Side-chain swaps in a nanobody against an HPt domain-containing protein

The target is an HPt domain-containing protein from Geodermatophilaceae, possibly just one domain of it. The site lies on helices, where leucines and other nonpolar side chains mingle with arginines, glutamates and glutamines.

Target sequence: MTAPSESPADTGARRADEYLQLLADGRSEDAEALLTGLTDVRELVFLGAGLTTRARRTGRTLPTAMRAQASARQVLLGQLRDRNRFDLDGLRSWLREAAAEVQTVQRLAEAARQRLGDQASAG

Starting nanobody (VHH) sequence: QLQLVESGGGLVQAGGSMRLSCAASGSTFSSYGGWHRQAPGKQRELVAAILGSLTGYDDSVKGRFTISRDNTKNTVYLQMNSLKVEDTAVYYCARDSVSDISYKLYWGQGTQVTVSS

Structure prediction before any mutation:
């Protein structure tokens, strides 16, 4: 019985989580090695899809006033991707910014949850 | 609230140069700067953007326009060289403001650039 193979999309999602975890841990050199170790455009594209999915998913949990802006920033990131996807280094540069956006949205979501918790405790 | 001070613009002959500036007021860090333009009867289109270290240009301006940032002045610049009549438009600056309680894109009021033949 052979183990089920991982789909390219599932591999991309797993790599996106790994990349984000390395960044959160302050392991900048390891995070860079992950990006530079991928030399197949398709692998970088799937990693990028994983990052985009996470930014959008977390963005939907933001306070209503921020959701439209989160969506607009994803559109702008997409336009920047379209202008930087013609070589591996361009796509890697975009991936770094896409990951930074995930981290930003995650920080905003966490801060919003803490503010709601603080308001409930004060009341 | 982030206030944007756009400067530059005006009338210039084809082949000339012009520099647009977009200063964001306050101490809020802003990592995104972009320039969009809108000609009469047309949709607003992205011209150039900078986000962190990443820059991007519309094909119609690549090689002629340069976006740059001076973080000490919280200002984004668009240097426009070899201007063409087709570059005539109102140019809008877009900047972000990101903090624990703010996640917004702000737009300038627009700066007219007119390129005469």
């Amino acid at each position: 019985m052979t183990a089920p193979s991982e789909s390219p999309a599932d591999t991309g999602a797993r790599r996106a989580d790994e990349y984000l975890q390395l960044l959160a841990d302050g392991r900048s050199e390891d995070a860079e090695a992950l990006l530079t170790g991928l030399t197949d455009v398709r692998e970088l594209v799937f990693l990028g899809a994983g990052l985009t999915t996470r930014a959008r998913r977390t963005g939907r949990t933001l306070p209503t006033a921020m959701r439209a802006q989160a969506s607009a920033r994803q559109v702008l990131l997409g336009q920047l991707r379209d202008r930087n996807r013609f070589d591996l280094d361009g796509l890697r540069s975009w991936l770094r910014e896409a990951a930074a956006e995930v981290q930003t949205v995650q920080r905003l979501a966490e801060a919003a949850r803490q503010r709601l918790g603080d308001q409930a405790s004060a009341g | 609230q982030l206030q944007l001070v756009e400067s530059g613009g005006g009338l210039v002959q084809a082949g000339g140069s012009m520099r647009l500036s977009c200063a964001a007021s306050g101490s809020t860090f802003s990592s995104y700067g972009g320039w969009h333009r809108q000609a009469p009867g047309k949709q607003r289109e992205l011209v150039a953007a900078i986000l962190g270290s990443l820059t991007g240009y519309d094909d119609s301006v690549k090689g002629r326009f340069t976006i740059s940032r001076d973080n000490t002045k919280n200002t984004v610049y668009l240097q426009m060289n070899s201007l063409k009549v087709e570059d005539t438009a109102v140019y809008y600056c877009a900047r972000d403001s990101v903090s624990d309680i703010s996640y917004k894109l702000y737009w300038g009021q627009g700066t007219q650039v007119t390129v005469s033949s």

Every structure and every effect on binding described here comes from computation, and none from experiment. Residues are numbered sequentially along each chain, without an antibody numbering scheme. Each trial makes one or two swaps in the working design, the best nanobody so far, and is judged against it. CDR1, CDR2 and CDR3 are the nanobody's binding loops.

1. What does Leu54Gln do in CDR2? Predicted binding is far weaker. The leucine nestles among target Leu80, Asn84, Ser93, Trp94 and Glu97, whereas the glutamine variant cannot be placed reliably on the target. A polar amide is probably a poor substitute for a hydrocarbon beside the target's leucine and tryptophan.

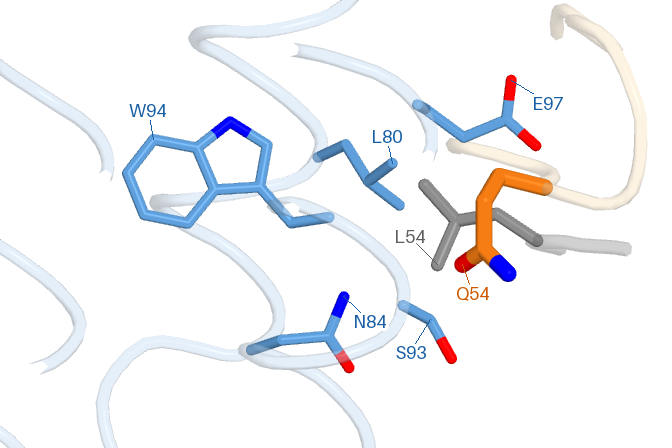
Leu54Gln is shown with target Leu80, Asn84, Ser93, Trp94 and Glu97, with the old side chain gray, the new one orange and the target's residues blue. In every panel, a dashed line is a polar contact in that particular model; the discussion ignores those that don't recur across predictions.

2. How does Tyr103Phe/Leu105Phe fare in CDR3? It is a poorer predicted binder. Phe103 keeps most of the tyrosine's packing but, lacking the hydroxyl, loses hydrogen bonds to target Arg73 and Glu101. Phe105, like the leucine, touches target Leu76 and bonds through its backbone to Gln69. The missing hydroxyl is the likelier cause, though the swaps are not tested separately.

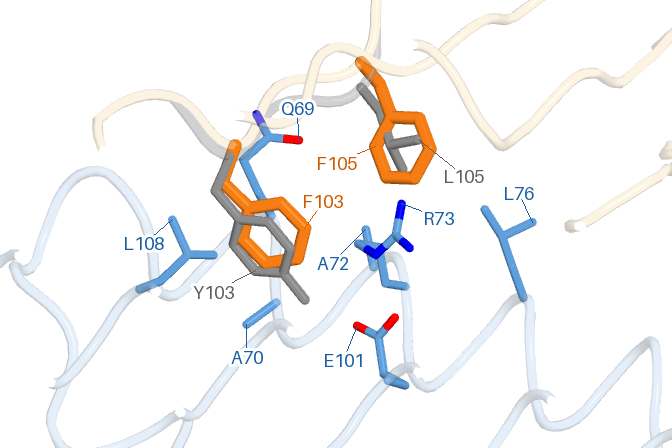
Tyr103Phe/Leu105Phe is shown with target Gln69, Arg73, Leu76 and Glu101.

3. What follows from Leu54His in CDR2? The swap is predicted to be strongly deleterious. No dependable bound arrangement emerges to replace the leucine's fit against target Leu80 and Trp94. Histidine is flat and fairly polar, so this patch seems to prefer an aliphatic side chain.

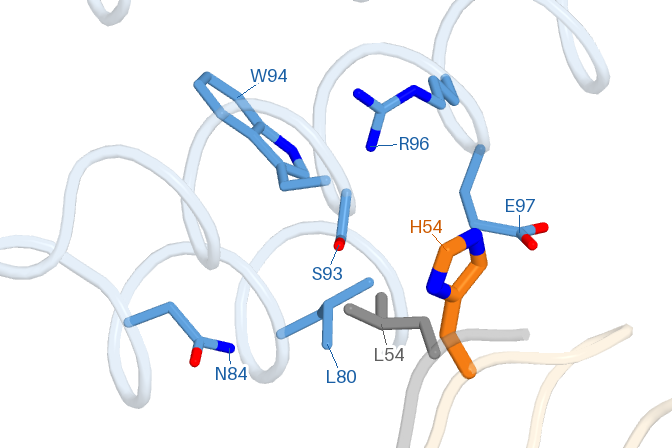
Leu54His appears beside target Leu80, Trp94 and Glu97.

4. Does Ser99Thr/Ser102Thr in CDR3 make a difference? Predicted binding is stronger, and both swaps enter the working design. Each adds a methyl group, yet both positions only graze target Leu108, before and after. Elsewhere, target Glu97 gains packing from binder Leu51 and loses a hydrogen bond to the backbone of binder Ser53. These contacts do not readily explain the gain.

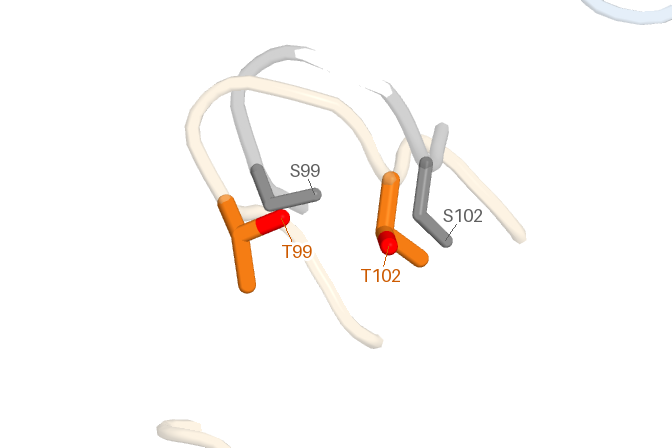
Ser99Thr/Ser102Thr is shown with no target residue near enough to draw.

5. What happens with Tyr32Ile/Lys104Asn, in CDR1 and CDR3? The variant is a much poorer predicted binder. Ile32 still meets target Leu76, as the tyrosine does, while Asn104 hardly reaches target Gln69, against which the longer lysine rests. Losing the broad ring or the lysine's reach may matter, but such modest contact changes leave the size of the drop unexplained.

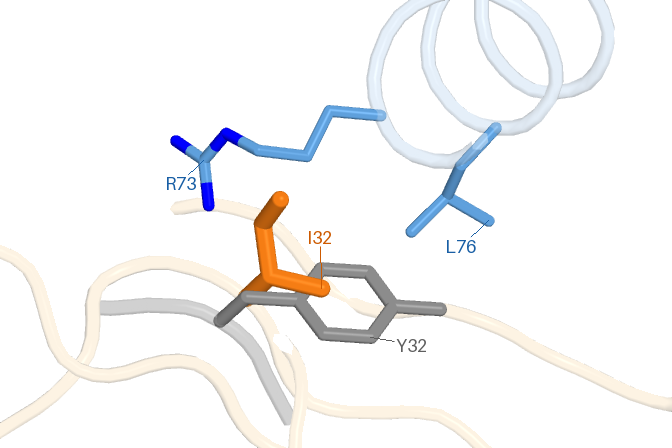
Tyr32Ile appears with target Arg73 and Leu76.

6. How does CDR2 respond to Ala49His/Asp58Trp? Predicted binding becomes far weaker. Ala49 lies at the fringe of target Leu80, and Asp58 forms a salt bridge with target Arg83; the variant has no trustworthy placement. Added bulk at either position, or the lost negative charge, could be responsible.

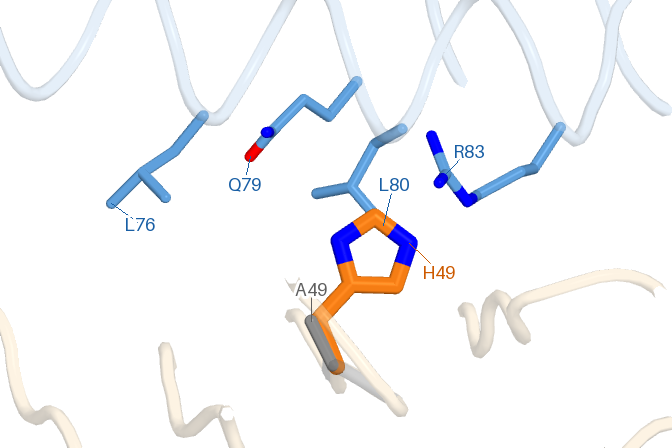
Ala49His is laid onto the earlier design's pose, near target Leu76, Gln79, Leu80 and Arg83.

7. What is the effect of Val98Ile/Ile101Thr in CDR3? The pair is predicted to be beneficial and joins the working design. Glancing contacts give way to packing, with Ile98 against target Thr104 and Leu108 and Thr101 against target Arg115. The extra carbon at 98 plausibly fills a gap, while a smaller, polar residue may suit the arginine. Other contacts shift too: binder Ser53 regains its backbone bond to target Glu97, and binder Leu51 replaces Tyr103 in packing against target Arg73. Neither swap can be credited alone.

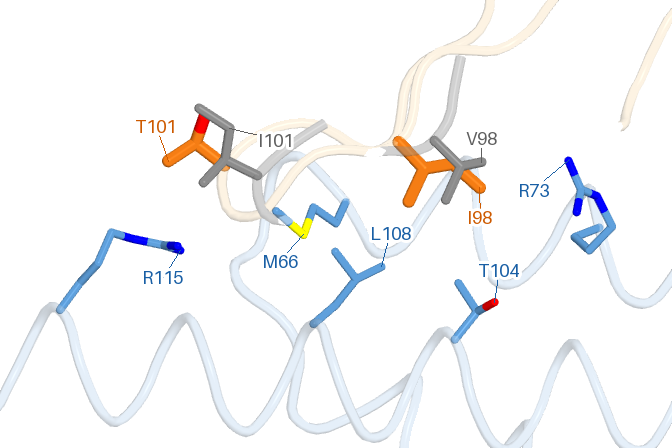
Val98Ile/Ile101Thr is drawn with target Thr104, Leu108 and Arg115.

8. Where does Tyr103Met in CDR3 leave the nanobody? Its predicted binding is weaker. Methionine retains packing with target Gln69, Ala70 and Leu108 and adds Arg73, but gives up Met66 and the hydrogen bond to Glu101. A flexible nonpolar chain apparently does only part of the tyrosine's job.

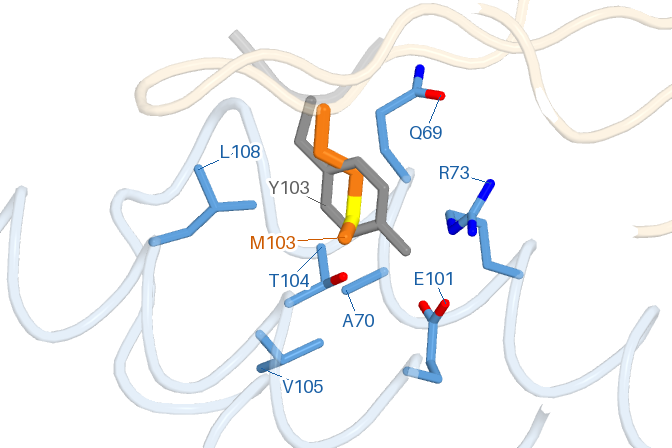
Tyr103Met sits among target Gln69, Ala70, Arg73, Glu101 and Leu108.

9. What comes of Leu51Arg/Leu54Thr in CDR2? This is a far poorer predicted binder, with no credible bound structure. In the working design, Leu51 lies against target Arg73, Leu77 and Leu80, and Leu54 against the patch around target Trp94. Arginine would bring positive charge near another arginine, and threonine would cover less nonpolar surface. Either could account for the loss.

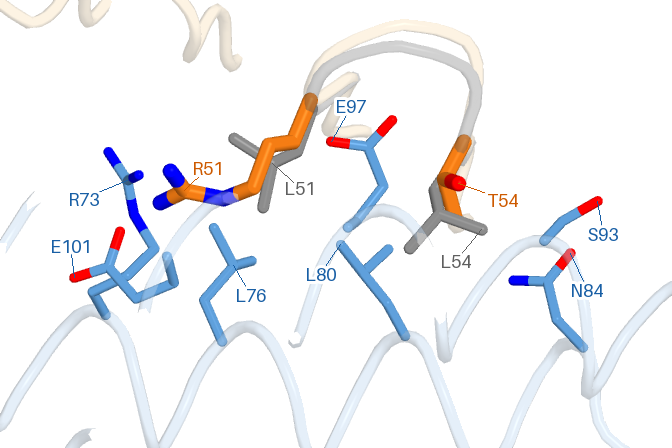
Leu51Arg/Leu54Thr is overlaid on the earlier pose, with target Arg73, Leu76, Leu80 and Glu97.

10. How does Tyr103Gln in CDR3 compare with the working design? Predicted binding is much weaker. The tyrosine contacts target Met66, Gln69, Ala70 and Leu108 and hydrogen-bonds to Glu101, whereas the variant's position is uncertain. Glutamine can form hydrogen bonds too, which suggests that this ability is insufficient without the ring's reach and surface.

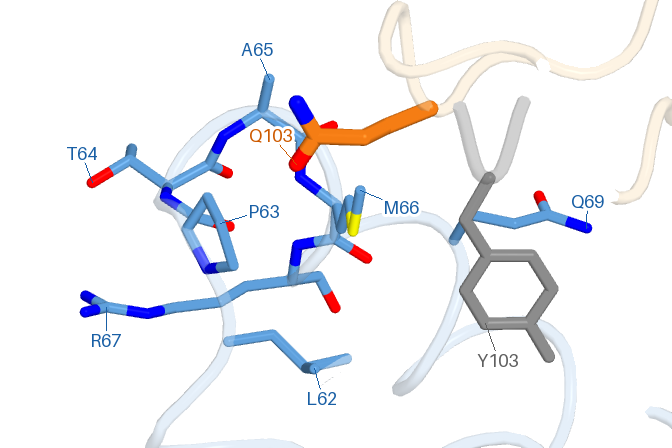
Tyr103Gln is laid onto the earlier pose, near target Leu62, Ala65, Met66 and Gln69.

11. What does Ser53Arg/Asp58Asn bring to CDR2? It is predicted to be highly deleterious, and no convincing complex results. Ser53 hydrogen-bonds to target Glu97 through both backbone and side chain, while Asp58 by now only brushes target Arg83. Arginine may be too large for the serine's place despite its complementary charge, though neutralizing position 58 could contribute.

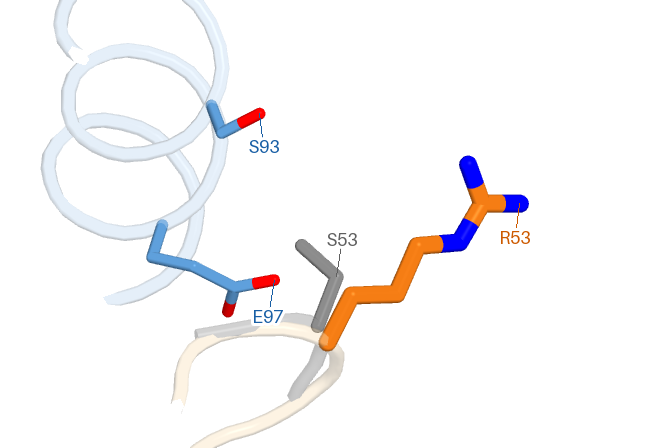
Ser53Arg is overlaid on the earlier pose, beside target Ser93 and Glu97.

12. How does Gly56Tyr/Thr99Ile, in CDR2 and CDR3, turn out? Predicted binding is far weaker. Gly56 makes only marginal contact with target Leu80 and Arg83, as Thr99 does with target Leu108, and the variant cannot be positioned with confidence. A rigid ring might crowd the interface, or isoleucine might unsettle CDR3; the contacts cannot decide between these explanations.

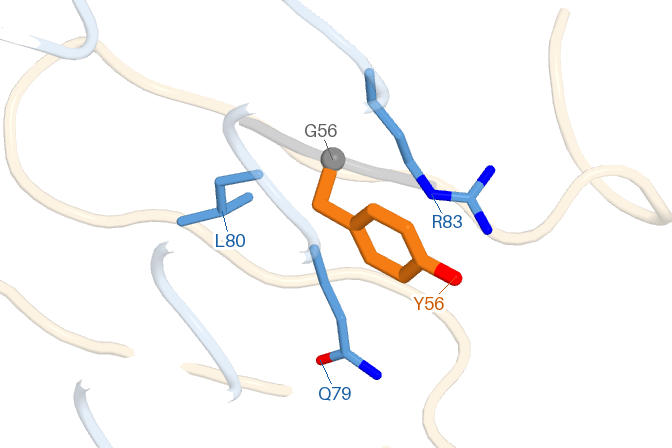
Gly56Tyr is laid onto the earlier pose, with target Gln79, Leu80 and Arg83.

13. What about Leu54Trp/Leu105Glu, in CDR2 and CDR3? The result is a much poorer predicted binder that lacks a reliable bound arrangement. Leu54 fits against target Leu80, Ser93, Trp94 and Glu97, while Leu105 now scarcely meets target Gln69. Tryptophan may be too bulky for the patch, although the new charge at 105 cannot be ruled out.

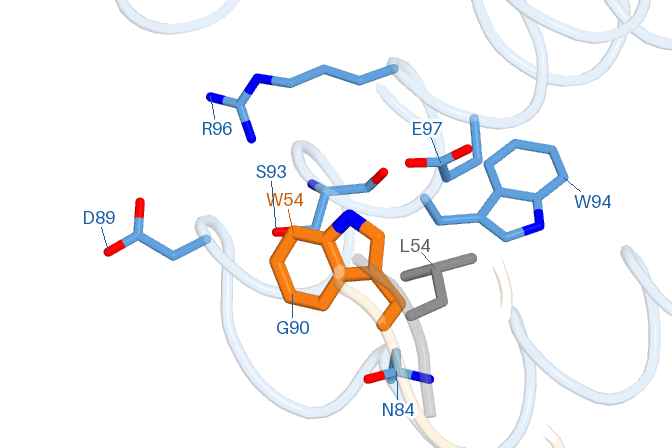
Leu54Trp is overlaid on the earlier pose, near target Asn84, Ser93, Trp94 and Glu97.

14. What results from Ser53Arg/Tyr103Met, in CDR2 and CDR3? The combination is predicted to be strongly deleterious. Arg53 loses the serine's hydrogen bonds to target Glu97 and forms no salt bridge in return. Met103 keeps the packing but lacks the bond to target Glu101. Since Tyr103Met alone costs less, the arginine appears to add harm of its own.

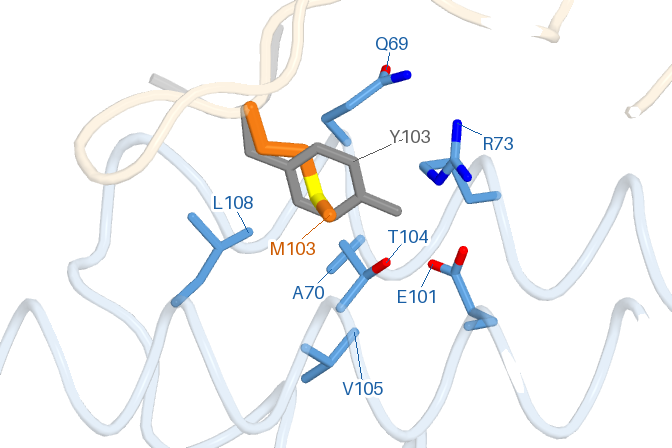
Tyr103Met is drawn with target Gln69, Ala70, Arg73, Glu101 and Leu108.

15. How does the nanobody take Tyr103Thr in CDR3? Its predicted binding is far weaker, and its placement becomes doubtful. Threonine has a hydroxyl but is probably too short to carry it to target Glu101, or to cover target Met66, Gln69, Ala70 and Leu108 as tyrosine does.

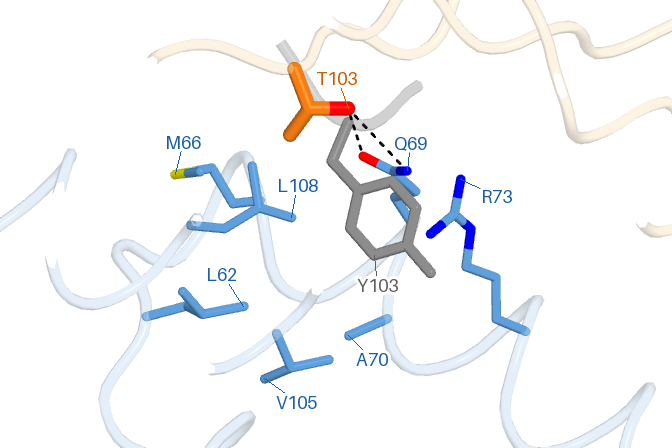
Tyr103Thr appears with target Met66, Gln69, Ala70, Arg73 and Leu108.

16. What does Ser53Arg/Tyr103Phe do across CDR2 and CDR3? It makes a far poorer predicted binder. Phe103 preserves the ring's contacts and adds target Leu62 and Arg73, but cannot hydrogen-bond to Glu101. Arg53 merely skims target Glu97, the serine's bonding partner. Packing seemingly cannot make up for lost bonds to both glutamates.

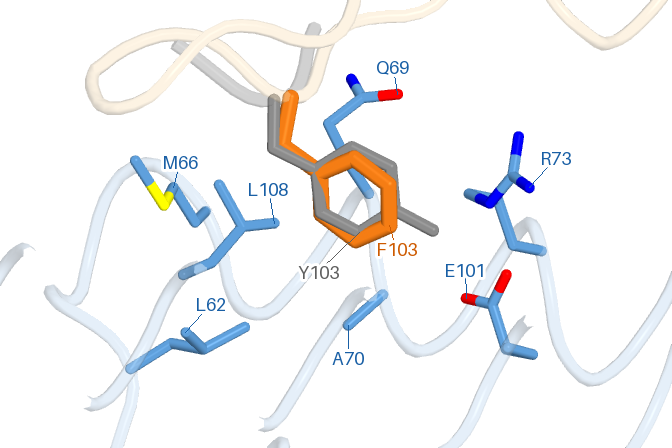
Tyr103Phe is shown with target Leu62, Met66, Arg73, Glu101 and Leu108.

17. What is the effect of Gly56Leu in CDR2? Predicted binding is stronger, and the swap is kept in the working design. Where glycine hardly touches the target, leucine rests against target Gln79 and Arg83, presumably along the hydrocarbon parts of their side chains. Binder Leu51 also gains contact with target Glu97, and binder Asp96 a hydrogen bond to target Gln69. These gains apparently outweigh the loss of backbone bonds from binder Ser53 and Thr55 to target Glu97 and Asn84, respectively.

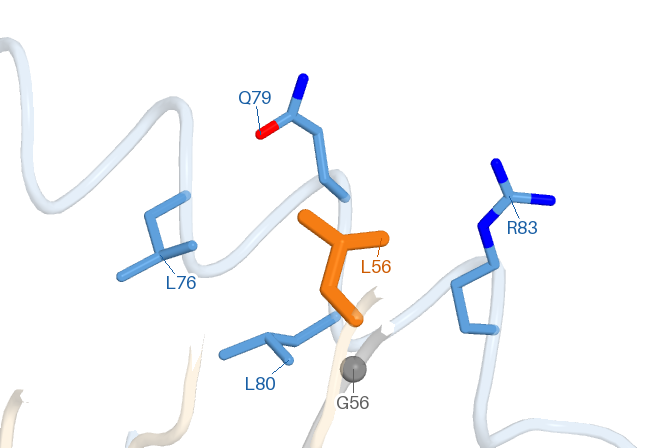
Gly56Leu is drawn with target Leu76, Gln79, Leu80 and Arg83.

The best design of the series carries Gly56Leu/Val98Ile/Ser99Thr/Ile101Thr/Ser102Thr. It is a far better predicted binder than the starting nanobody, and its interface is modelled with confidence.

Final sequence: QLQLVESGGGLVQAGGSMRLSCAASGSTFSSYGGWHRQAPGKQRELVAAILGSLTLYDDSVKGRFTISRDNTKNTVYLQMNSLKVEDTAVYYCARDSITDTTYKLYWGQGTQVTVSS

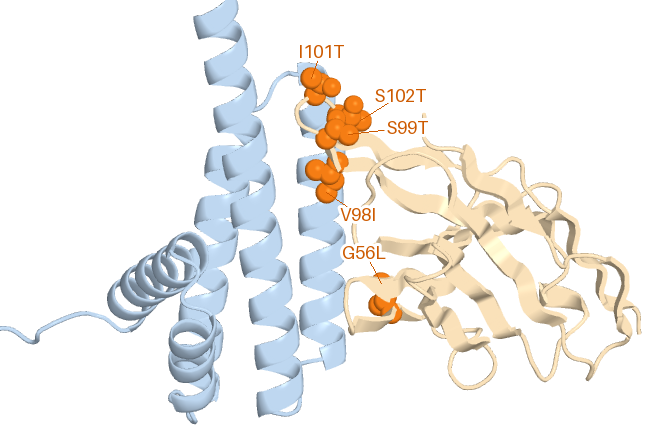
The whole final complex shows the target in pale blue, the binder in pale orange and the side chains that differ from the start as orange spheres.

Against this target, the predictions favor medium-sized aliphatic side chains in the binder's CDR2: Leu51 against target Leu76, Leu77 and Leu80, Leu54 against target Leu80 and Trp94, and Leu56 along target Gln79 and Arg83. In CDR3 they favor tyrosine at 103, the only residue tried there that combines broad packing with a modelled hydrogen bond to target Glu101. Ile98 and Thr101, which reach target Leu108 and Arg115, are favored as a pair, as are the threonines at 99 and 102, for less evident reasons. In the final model, binder Tyr32 covers target Leu76, and binder Asp59 and Asp96 form salt bridges with target Arg83 and Arg73, respectively.

The predictions disfavor polar replacements at binder position 54, loss of the ring or hydroxyl at 103, and arginine in place of the small serine at 53. Arginine at 51, rings at 49, 56 or 58, and changes at 32, 104 or 105 also warrant caution, though they fare badly only in paired swaps and their separate effects remain uncertain.